# Minibinder interface with an actinomycete methyltransferase

An isoleucine on one of the target's β-strands marks this site, where a strand and a helix of the starting binder converge. The target is a class I SAM-dependent methyltransferase from Actinomycetes, possibly a single domain of it, and the binder is an 80-residue miniprotein. All structures and binding effects here are computed estimates that still await experimental confirmation.

Target sequence: MAGPADRIAWAVETMRVDPSDRVLEVGCGHGVAVTLIAEQLDGGRIVGVDRSPKMVAAAARRNAAFVESGVATFHCAELADLDLTGEFDKVLGIHVPVFARGEPARELAALRTRLTRGGLLFLSYQPLEPGHVPSIADRLSAVLNDNGFGVRNVAIADLPSGTTLCVTAEIA

Starting binder: LNPESFEITLTTRSDRVVVAIEMLEDGGRISFRVTAYRRDARTGELGAPEATRTVDTLADAYRVAYEQYKATVRKLAASE

Structure prediction before any mutation:
């Protein structure tokens, strides 16, 4: 698998999704990761969030069967303003800008209240320059640590589409 | 951060190269020990350290870890 799909598939692979997991994807875009995760669920569920109504509509169309069955649901919202009452076992963000650049304190506070005990946050990036992998890992570690998380692992893959990292974090 | 609970592992997709970053604290001074290993494909066990280096910042630790990761991957490719 080459191109943008290979980096999405790899990020989902690093999550080690359990069939009973309750999963949140922030910045779900066209819903490709939602499809890959929903295919692995049996008793679990996935919620996709994106600030773009156009992306949410596209994601819901892509995942129509999962939406009809109740496995997948979608919300158009800013992450910092999410009004979700459920808790999640795993949260995924692929190329979500605010974590790599910006001030994500509100976003991370919102995620912290949405994770179960032992829940994990996965943040994945494929920089244009592979040499930026260390600086991205350092930046993510700093913002996560400053906001009540700790980095558990950094996974790296040299994919056909480029060098990709995924940071796994847990509540500190 | 708790020094005793702080450990970050960089692994390959194939799980054959592991680079560990351990935070060390000595008298309030923080440093990071970066150690690269090969994982034996048959046993899953880590071999002797391929490289070890201590640096003063986490930023440098990630930089060194990525350099050691790439160097170790090259060694594996050359030996196969």
């Amino acid at each position: 698998m080459a191109g943008p799909a290979d980096r999405i598939a790899w990020a989902v692979e690093t999550m080690r999704v359990d069939p009973s997991d309750r999963v949140l994807e922030v910045g779900c875009g066209h819903g490709v990761a939602v499809t890959l995760i929903a295919e692995q669920l049996d008793g679990g569920r996935i919620v996709g969030v994106d600030r773009s109504p156009k992306m949410v509509a596209a994601a819901a169309r892509r995942n129509a069967a999962f939406v009809e069955s109740g496995v997948a649901t979608f919300h158009c919202a800013e992450l910092a303003d999410l009004d979700l009452t459920g808790e999640f076992d795993k949260v995924l963000g692929i190329h979500v800008p605010v974590f790599a650049r910006g001030e994500p304190a509100r976003e991370l506070a919102a995620l912290r209240t949405r994770l179960t005990r032992g829940g994990l946050l996965f943040l994945s990036y494929q920089p244009l320059e592979p040499g930026h992998v260390p600086s991205i890992a350092d930046r993510l570690s700093a913002v996560l640590n400053d906001n009540g998380f700790g980095v558990r692992n950094v996974a790296i893959a040299d994919l056909p589409s480029g060098t990709t990292l995924c940071v796994t974090a847990e509540i500190a | 951060l708790n020094p005793e609970s702080f450990e970050i592992t960089l692994t390959t997709r194939s799980d054959r190269v592991v680079v560990a970053i351990e935070m060390l604290e000595d008298g309030g001074r923080i440093s990071f020990r970066v150690t690269a290993y090969r994982r034996d494909a048959r046993t899953g066990e880590l071999g002797a350290p391929e490289a070890t280096r201590t640096v003063d910042t986490l930023a440098d630790a990630y930089r060194v870890a990525y350099e050691q990761y790439k160097a170790t991957v090259r060694k594996l490719a050359a030996s196969e």

The isoleucine is target Ile156. The binder's first strand pairs with the target's through backbone hydrogen bonds to Val154 and Ile156, and the binder's helix faces the target helix running from Pro130 to Asn145. Off to one side, binder Arg13 lies against target Trp10 and forms a salt bridge with target Glu13.

Each round edits the incumbent, the best design so far, and is compared with it. Edits always refer to the binder.

## The helix face at Tyr62

Round 1 compares p.Arg13Gln+p.Tyr62Phe+p.Arg63Lys with the incumbent, and the computed outcome is strongly negative for binding. The variant cannot be placed reliably on the target, so only the old contacts offer clues. Binder Tyr62 rests against target Pro134, Ala137, Asp138 and Val154 and hydrogen-bonds to Ser141. Phenylalanine keeps the ring but lacks the hydroxyl for that bond. Glutamine lacks the charge for the salt bridge to target Glu13, while lysine is a mild replacement for an arginine that only grazes Pro134. The first two are plausible causes, but the edits cannot be separated.

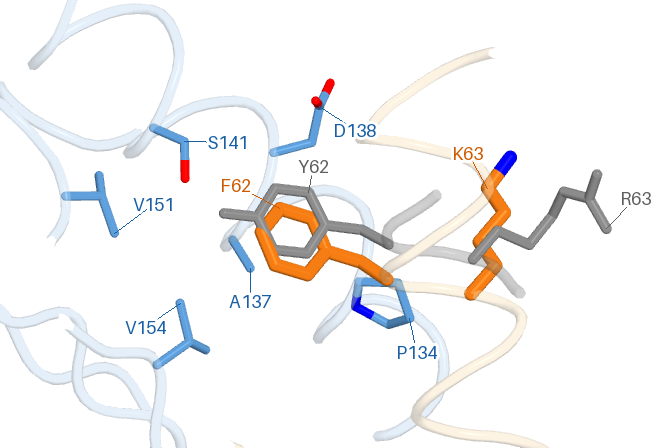
Close-up of p.Tyr62Phe+p.Arg63Lys, with old side chains gray, new ones orange, and target Pro134, Ala137, Asp138, Ser141, Val151 and Val154 blue. Each close-up shows one of several predicted models, with close polar atoms joined by dashes; the text follows the consensus of the predictions, so the two can differ.

In round 2, p.Leu1Thr+p.Ala59Gly+p.Tyr62Leu gives a far poorer predicted binder than the incumbent. Again no dependable placement emerges. Leucine at 62 gives up both ring and hydroxyl. Glycine removes the methyl group that binder Ala59 sets against target Asp138 and tends to loosen a helix, and threonine shortens the side chain that meets target Asn145. Any of these may contribute.

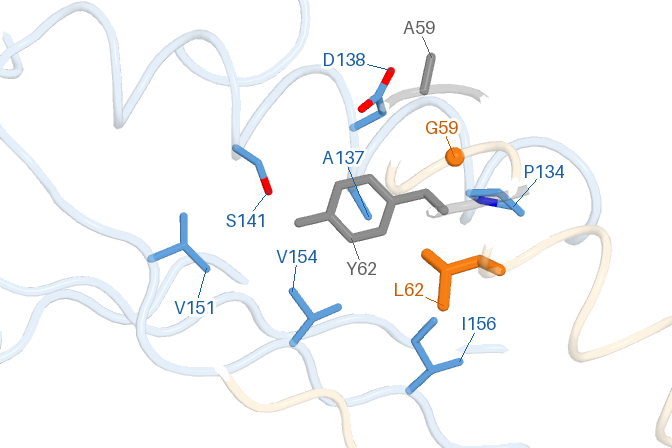
Close-up of p.Tyr62Leu+p.Ala59Gly with target Pro134, Ala137, Asp138, Ser141, Val151, Val154 and Ile156.

## The paired strand and its flanking loops

Round 3 introduces p.Leu10Ala, and binding is expected to weaken. Leu10, on the binder's first strand, covers target Val154 and Ile156, whereas alanine hardly reaches Ile156. The binder settles differently: its Phe6 meets target Val151, its Glu7 forms a backbone hydrogen bond with Val154, and its Ile8 moves against Ile156. This looks like a slip in strand register, suggesting that leucine's nonpolar bulk helps keep the strands aligned.

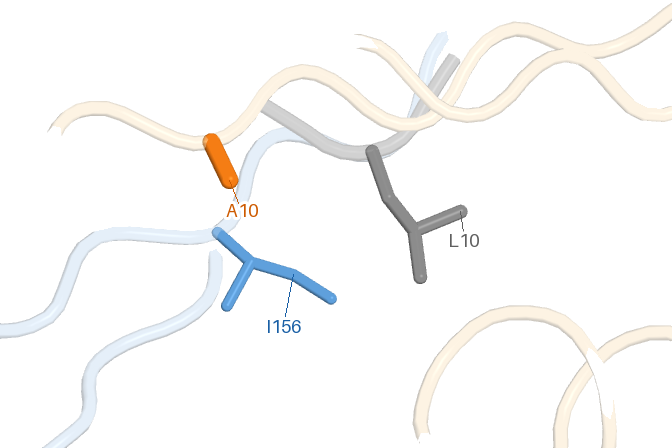
Close-up of p.Leu10Ala with target Ile156, the old binder superposed on the new pose.

Round 4 tests p.Leu10Gln+p.Ala59Met+p.Tyr69Phe, and the computed effect on binding is strongly negative. The binder changes position, and Gln10 holds no lasting contact with the target. Met59 still lies against target Asp138 but lacks the backbone hydrogen bond that Ala59 makes there. Phe69 only skims target Ile156 and Asp158, where Tyr69 sits firmly against Ile156. A polar amide is probably a poor partner for valine and isoleucine, which fits the alanine result at position 10, though the other edits may share the blame.

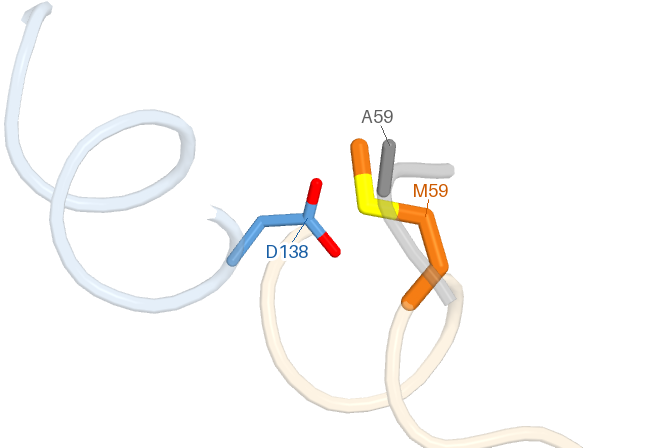
Close-up of p.Ala59Met with target Asp138.

In round 5, p.Glu7Ala makes the design a better predicted binder than the incumbent. Position 7 lies in the loop just before the binder's first strand, and both glutamate and alanine only brush target Val151 and Arg152. Binder Leu10 even loses its packing against Ile156, so the contacts do not explain the gain. The glutamate appears dispensable despite the nearby arginine. The p.Glu7Ala variant becomes the incumbent.

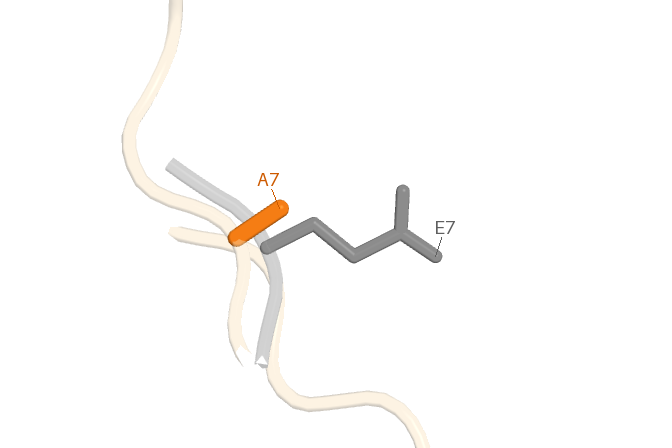
Close-up of p.Glu7Ala, with no target residue near enough to be drawn.

When round 6 brings in p.Thr9Ser+p.Tyr62Gln+p.Tyr69Pro, modelled binding weakens sharply. No trustworthy arrangement of the complex is found. In the incumbent, binder Thr9 pairs with the backbone of target Arg152 and Val154 and hydrogen-bonds to Asn153. Serine retains a hydroxyl but favors strands less. Glutamine can form hydrogen bonds, yet it lacks the flat ring that Tyr62 lays on the target helix. Proline at 69 removes a partner of target Ile156 and may distort the binder's helix. All three variants lacking Tyr62 fare badly, but each carries other edits, so its importance remains an inference.

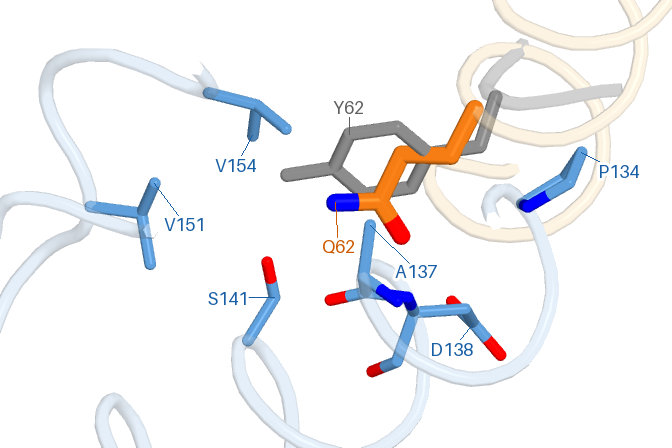
Close-up of p.Tyr62Gln with target Pro134, Ala137, Asp138, Ser141, Val151 and Val154, the variant superposed on the earlier design's pose.

Round 7 sets p.Ser5Phe+p.Thr12Asn+p.Arg53Glu against the incumbent, with a strongly positive computed outcome for binding. Neither position 5, in the binder's N-terminal loop, nor position 53, on its fourth strand, engages the target consistently before or after. Asn12, just past the first strand, grazes target Ile156 as Thr12 does.

The new contacts appear along the paired strand instead. Binder Thr9 adds a backbone hydrogen bond to target Asn153, Thr11 also bonds to Asn153, and Leu10 returns to Ile156. The strand may be better seated, but no single edit can be credited. All three are carried forward.

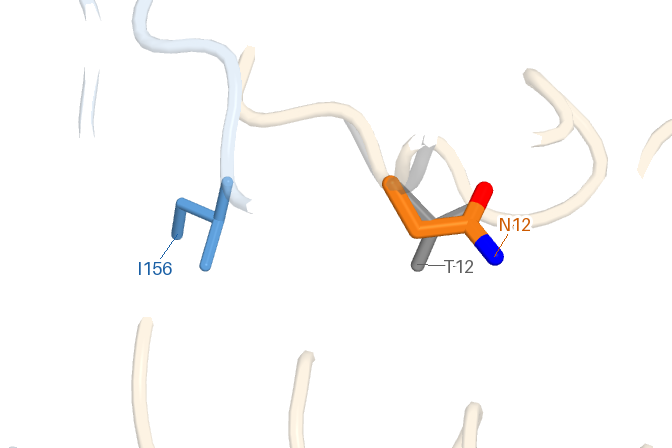
Close-up of p.Thr12Asn with target Ile156.

## The binder's surface away from the site

In round 8, p.Arg38Ile yields a predicted binder equivalent to the incumbent. Position 38 is on the binder's third strand, and neither residue stays in touch with the target. Trading a charge for a branched hydrocarbon probably matters little without a partner across the interface. The incumbent keeps Arg38.

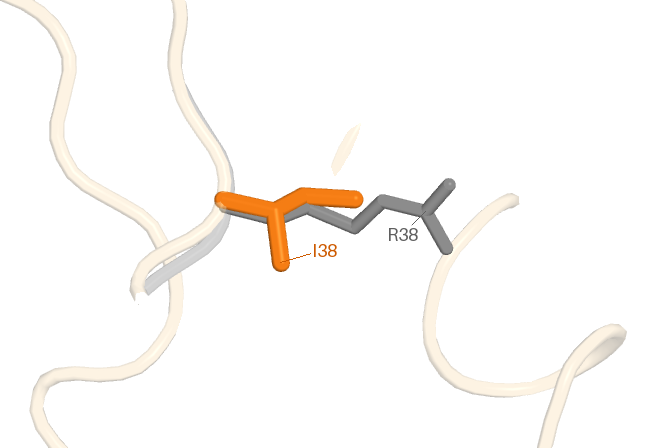
Close-up of p.Arg38Ile, with no target residue within drawing range.

With p.Glu45Arg in round 9, binding is expected to stay about the same. This binder loop position makes no persistent target contact with either charge, which likely explains why the reversal has so little effect. Glu45 stays.

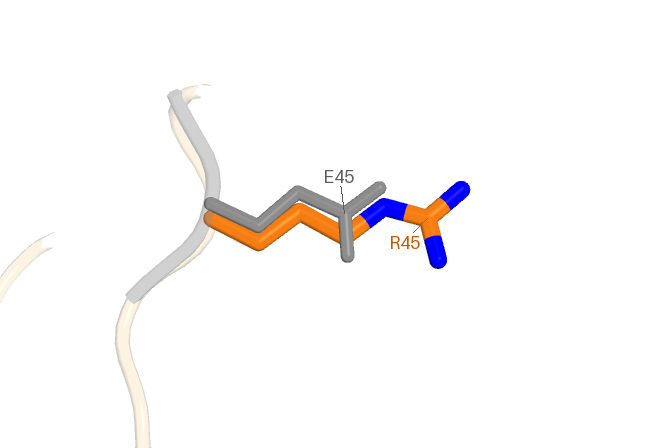
Close-up of p.Glu45Arg, with no target residue close enough to show.

## The helix contacts and the N-terminal loop

Round 10 tries p.Tyr66Trp, and the computed outcome is flat for binding. Tyr66, on the binder's helix, nestles among target Pro130, Val133, Pro134 and Ile156 and hydrogen-bonds to the backbone of Pro130. Tryptophan covers the same residues without that bond, and binder Tyr69 also loses its hydrogen bond to the Ile156 backbone. Aromatic coverage of this nonpolar patch may matter more than the hydroxyl, or the larger ring may offset the lost bonds. Tyr66 is retained.

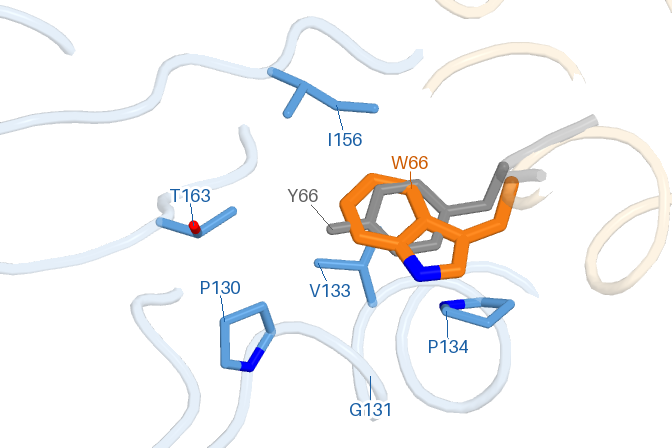
Close-up of p.Tyr66Trp with target Pro130, Gly131, Val133, Pro134, Ile156 and Thr163.

In round 11, p.Ala7Pro improves on the incumbent as a predicted binder. Proline only brushes target Arg152, where alanine brushes Val151 as well, but its neighbors in the loop now engage. Binder Glu4 forms a backbone hydrogen bond to Arg152, and Phe5 settles against target Gly150 and Arg152. Meanwhile, binder Ala59 loses its backbone bond to Asp138, and Tyr62 its contact with Val154.

Proline restricts the backbone and may hold the loop in a shape that presents Phe5 to the target. Since alanine and proline each improve the prediction with hardly any direct contact, position 7 plausibly acts through loop conformation. The p.Ala7Pro variant is the new incumbent.

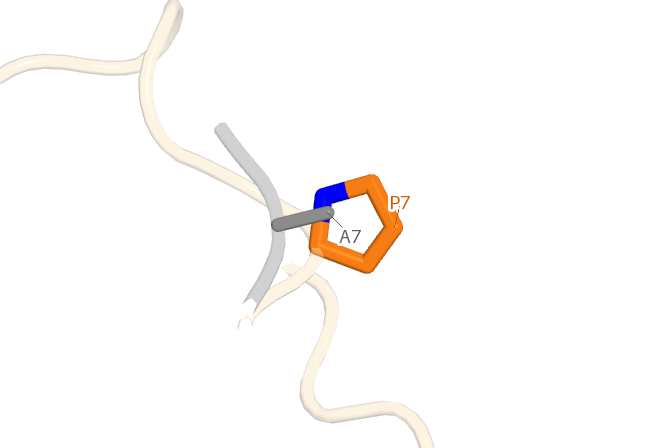
Close-up of p.Ala7Pro, with no target residue near enough to appear.

Introducing p.Leu58Ile in round 12 leaves modelled binding essentially unchanged. Leu58, on the binder's helix, lightly touches target Asp138 and Ser141, and isoleucine touches only Asp138. A swap between isomers at the rim probably has little to gain or lose. Leu58 remains.

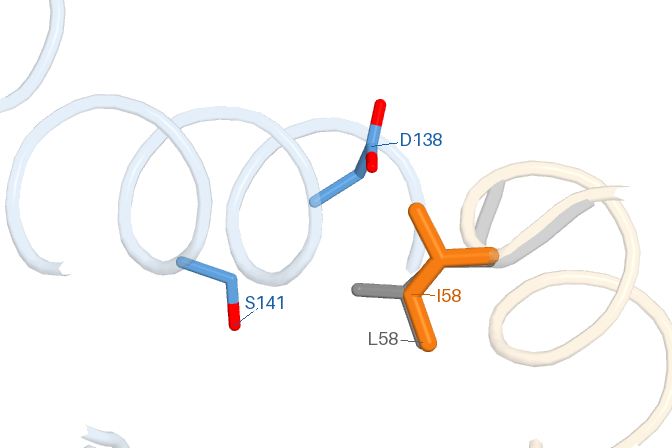
Close-up of p.Leu58Ile with target Asp138 and Ser141.

Round 13 compares p.Tyr66Leu with the incumbent, and the computed result is strongly negative for binding. Leucine keeps none of the tyrosine's contacts with target Pro130, Val133, Pro134 and Ile156. The binder is repositioned, with Leu66 against target Ala57, outside the original site. Binder Glu4 loses its bond to Arg152, and Phe5 leaves Arg152 and Glu170. Because tryptophan is tolerated without the Pro130 hydrogen bond, the likelier problem is the missing ring: leucine is nonpolar but seems too small to span the patch. The incumbent stands.

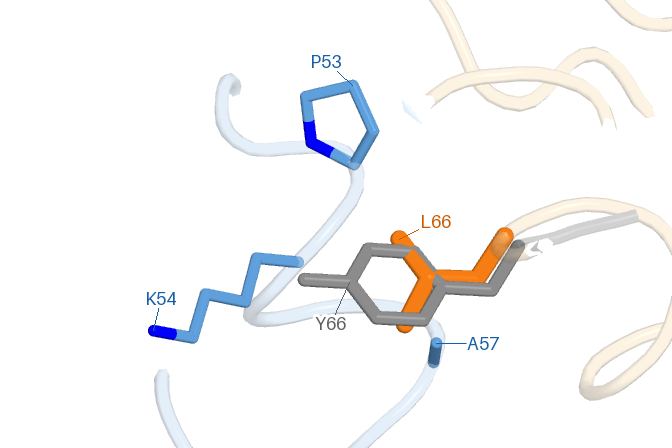
Close-up of p.Tyr66Leu with target Pro53, Lys54 and Ala57, the old binder superposed on the new pose.

In round 14, p.Glu4Ala produces a predicted binder on a par with the incumbent. Alanine makes the same backbone hydrogen bond to target Arg152 as glutamate. That bond needs no particular side chain, which probably explains why the charge is expendable. Glu4 is kept.

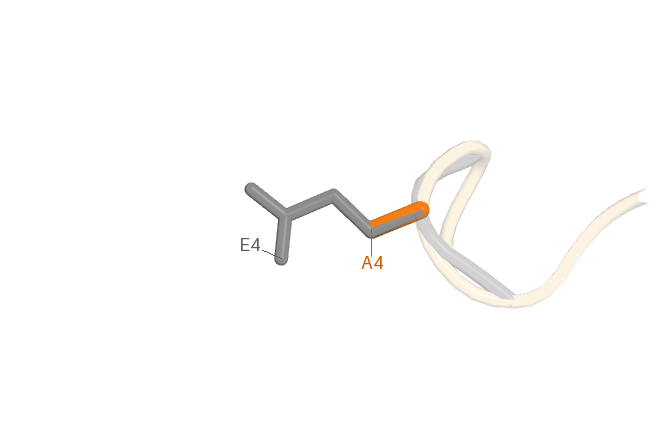
Close-up of p.Glu4Ala, with no target residue close enough to be drawn.

With p.Arg63Glu in round 15, expected binding stays about level. Glutamate sits more closely against target Pro134 than the arginine does, while neighboring binder Tyr62 loses its packing against Ser141. Proline offers no charge to pair with, so this helix position may be indifferent to the sign. The edit is not adopted.

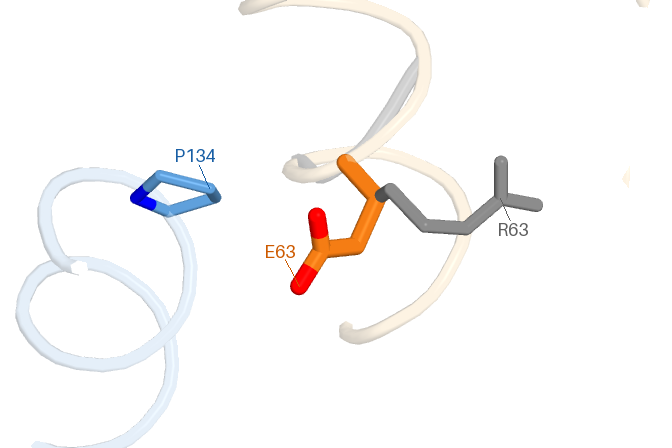
Close-up of p.Arg63Glu with target Pro134.

## The overall interface

The best design is the incumbent from round 11, which carries p.Ser5Phe+p.Glu7Pro+p.Thr12Asn+p.Arg53Glu relative to the start. It is predicted to bind far better than the starting binder, and its interface is modelled with confidence.

Final binder: LNPEFFPITLTNRSDRVVVAIEMLEDGGRISFRVTAYRRDARTGELGAPEATETVDTLADAYRVAYEQYKATVRKLAASE

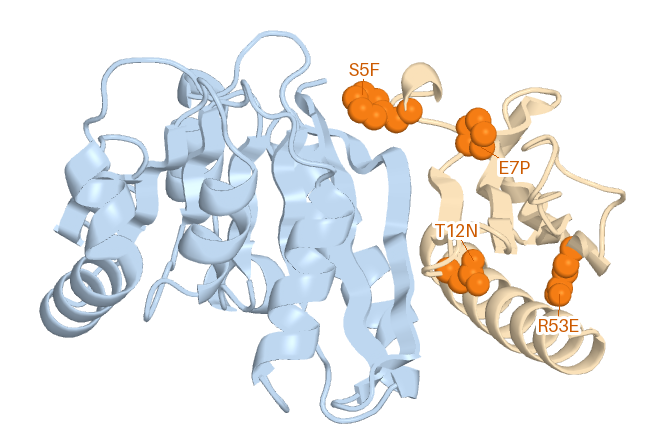
The whole final complex, with the target pale blue, the binder pale orange and the side chains that differ from the start as orange spheres.

The predictions favor a binder strand paired along target Arg152 to Ile156, with Thr9 and Thr11 hydrogen-bonding to Asn153 and a bulky nonpolar side chain at position 10 against Ile156. Ahead of that strand, they favor proline at 7, in a loop that lays Phe5 against target Gly150, Arg152, Glu170 and Ala172. Asn12 and Glu53 arrive with Phe5, and their individual value is unknown.

On the binder's helix, the clearest predicted need is a large aromatic at 66, either tyrosine or tryptophan, over target Pro130, Val133, Pro134 and Ile156. Tyr62 at target Ser141, Tyr69 at Ile156 and Arg13 at Trp10 and Glu13 also look worth keeping, although none is tested alone. Binder positions 4, 38, 45, 58 and 63 tolerate the replacements tried, with no predicted gain. The changes to avoid, on these predictions, are shrinking Leu10 or replacing the ring at 66 with a smaller aliphatic side chain and, less certainly, making position 10 polar, giving up Tyr62 or putting proline into the helix.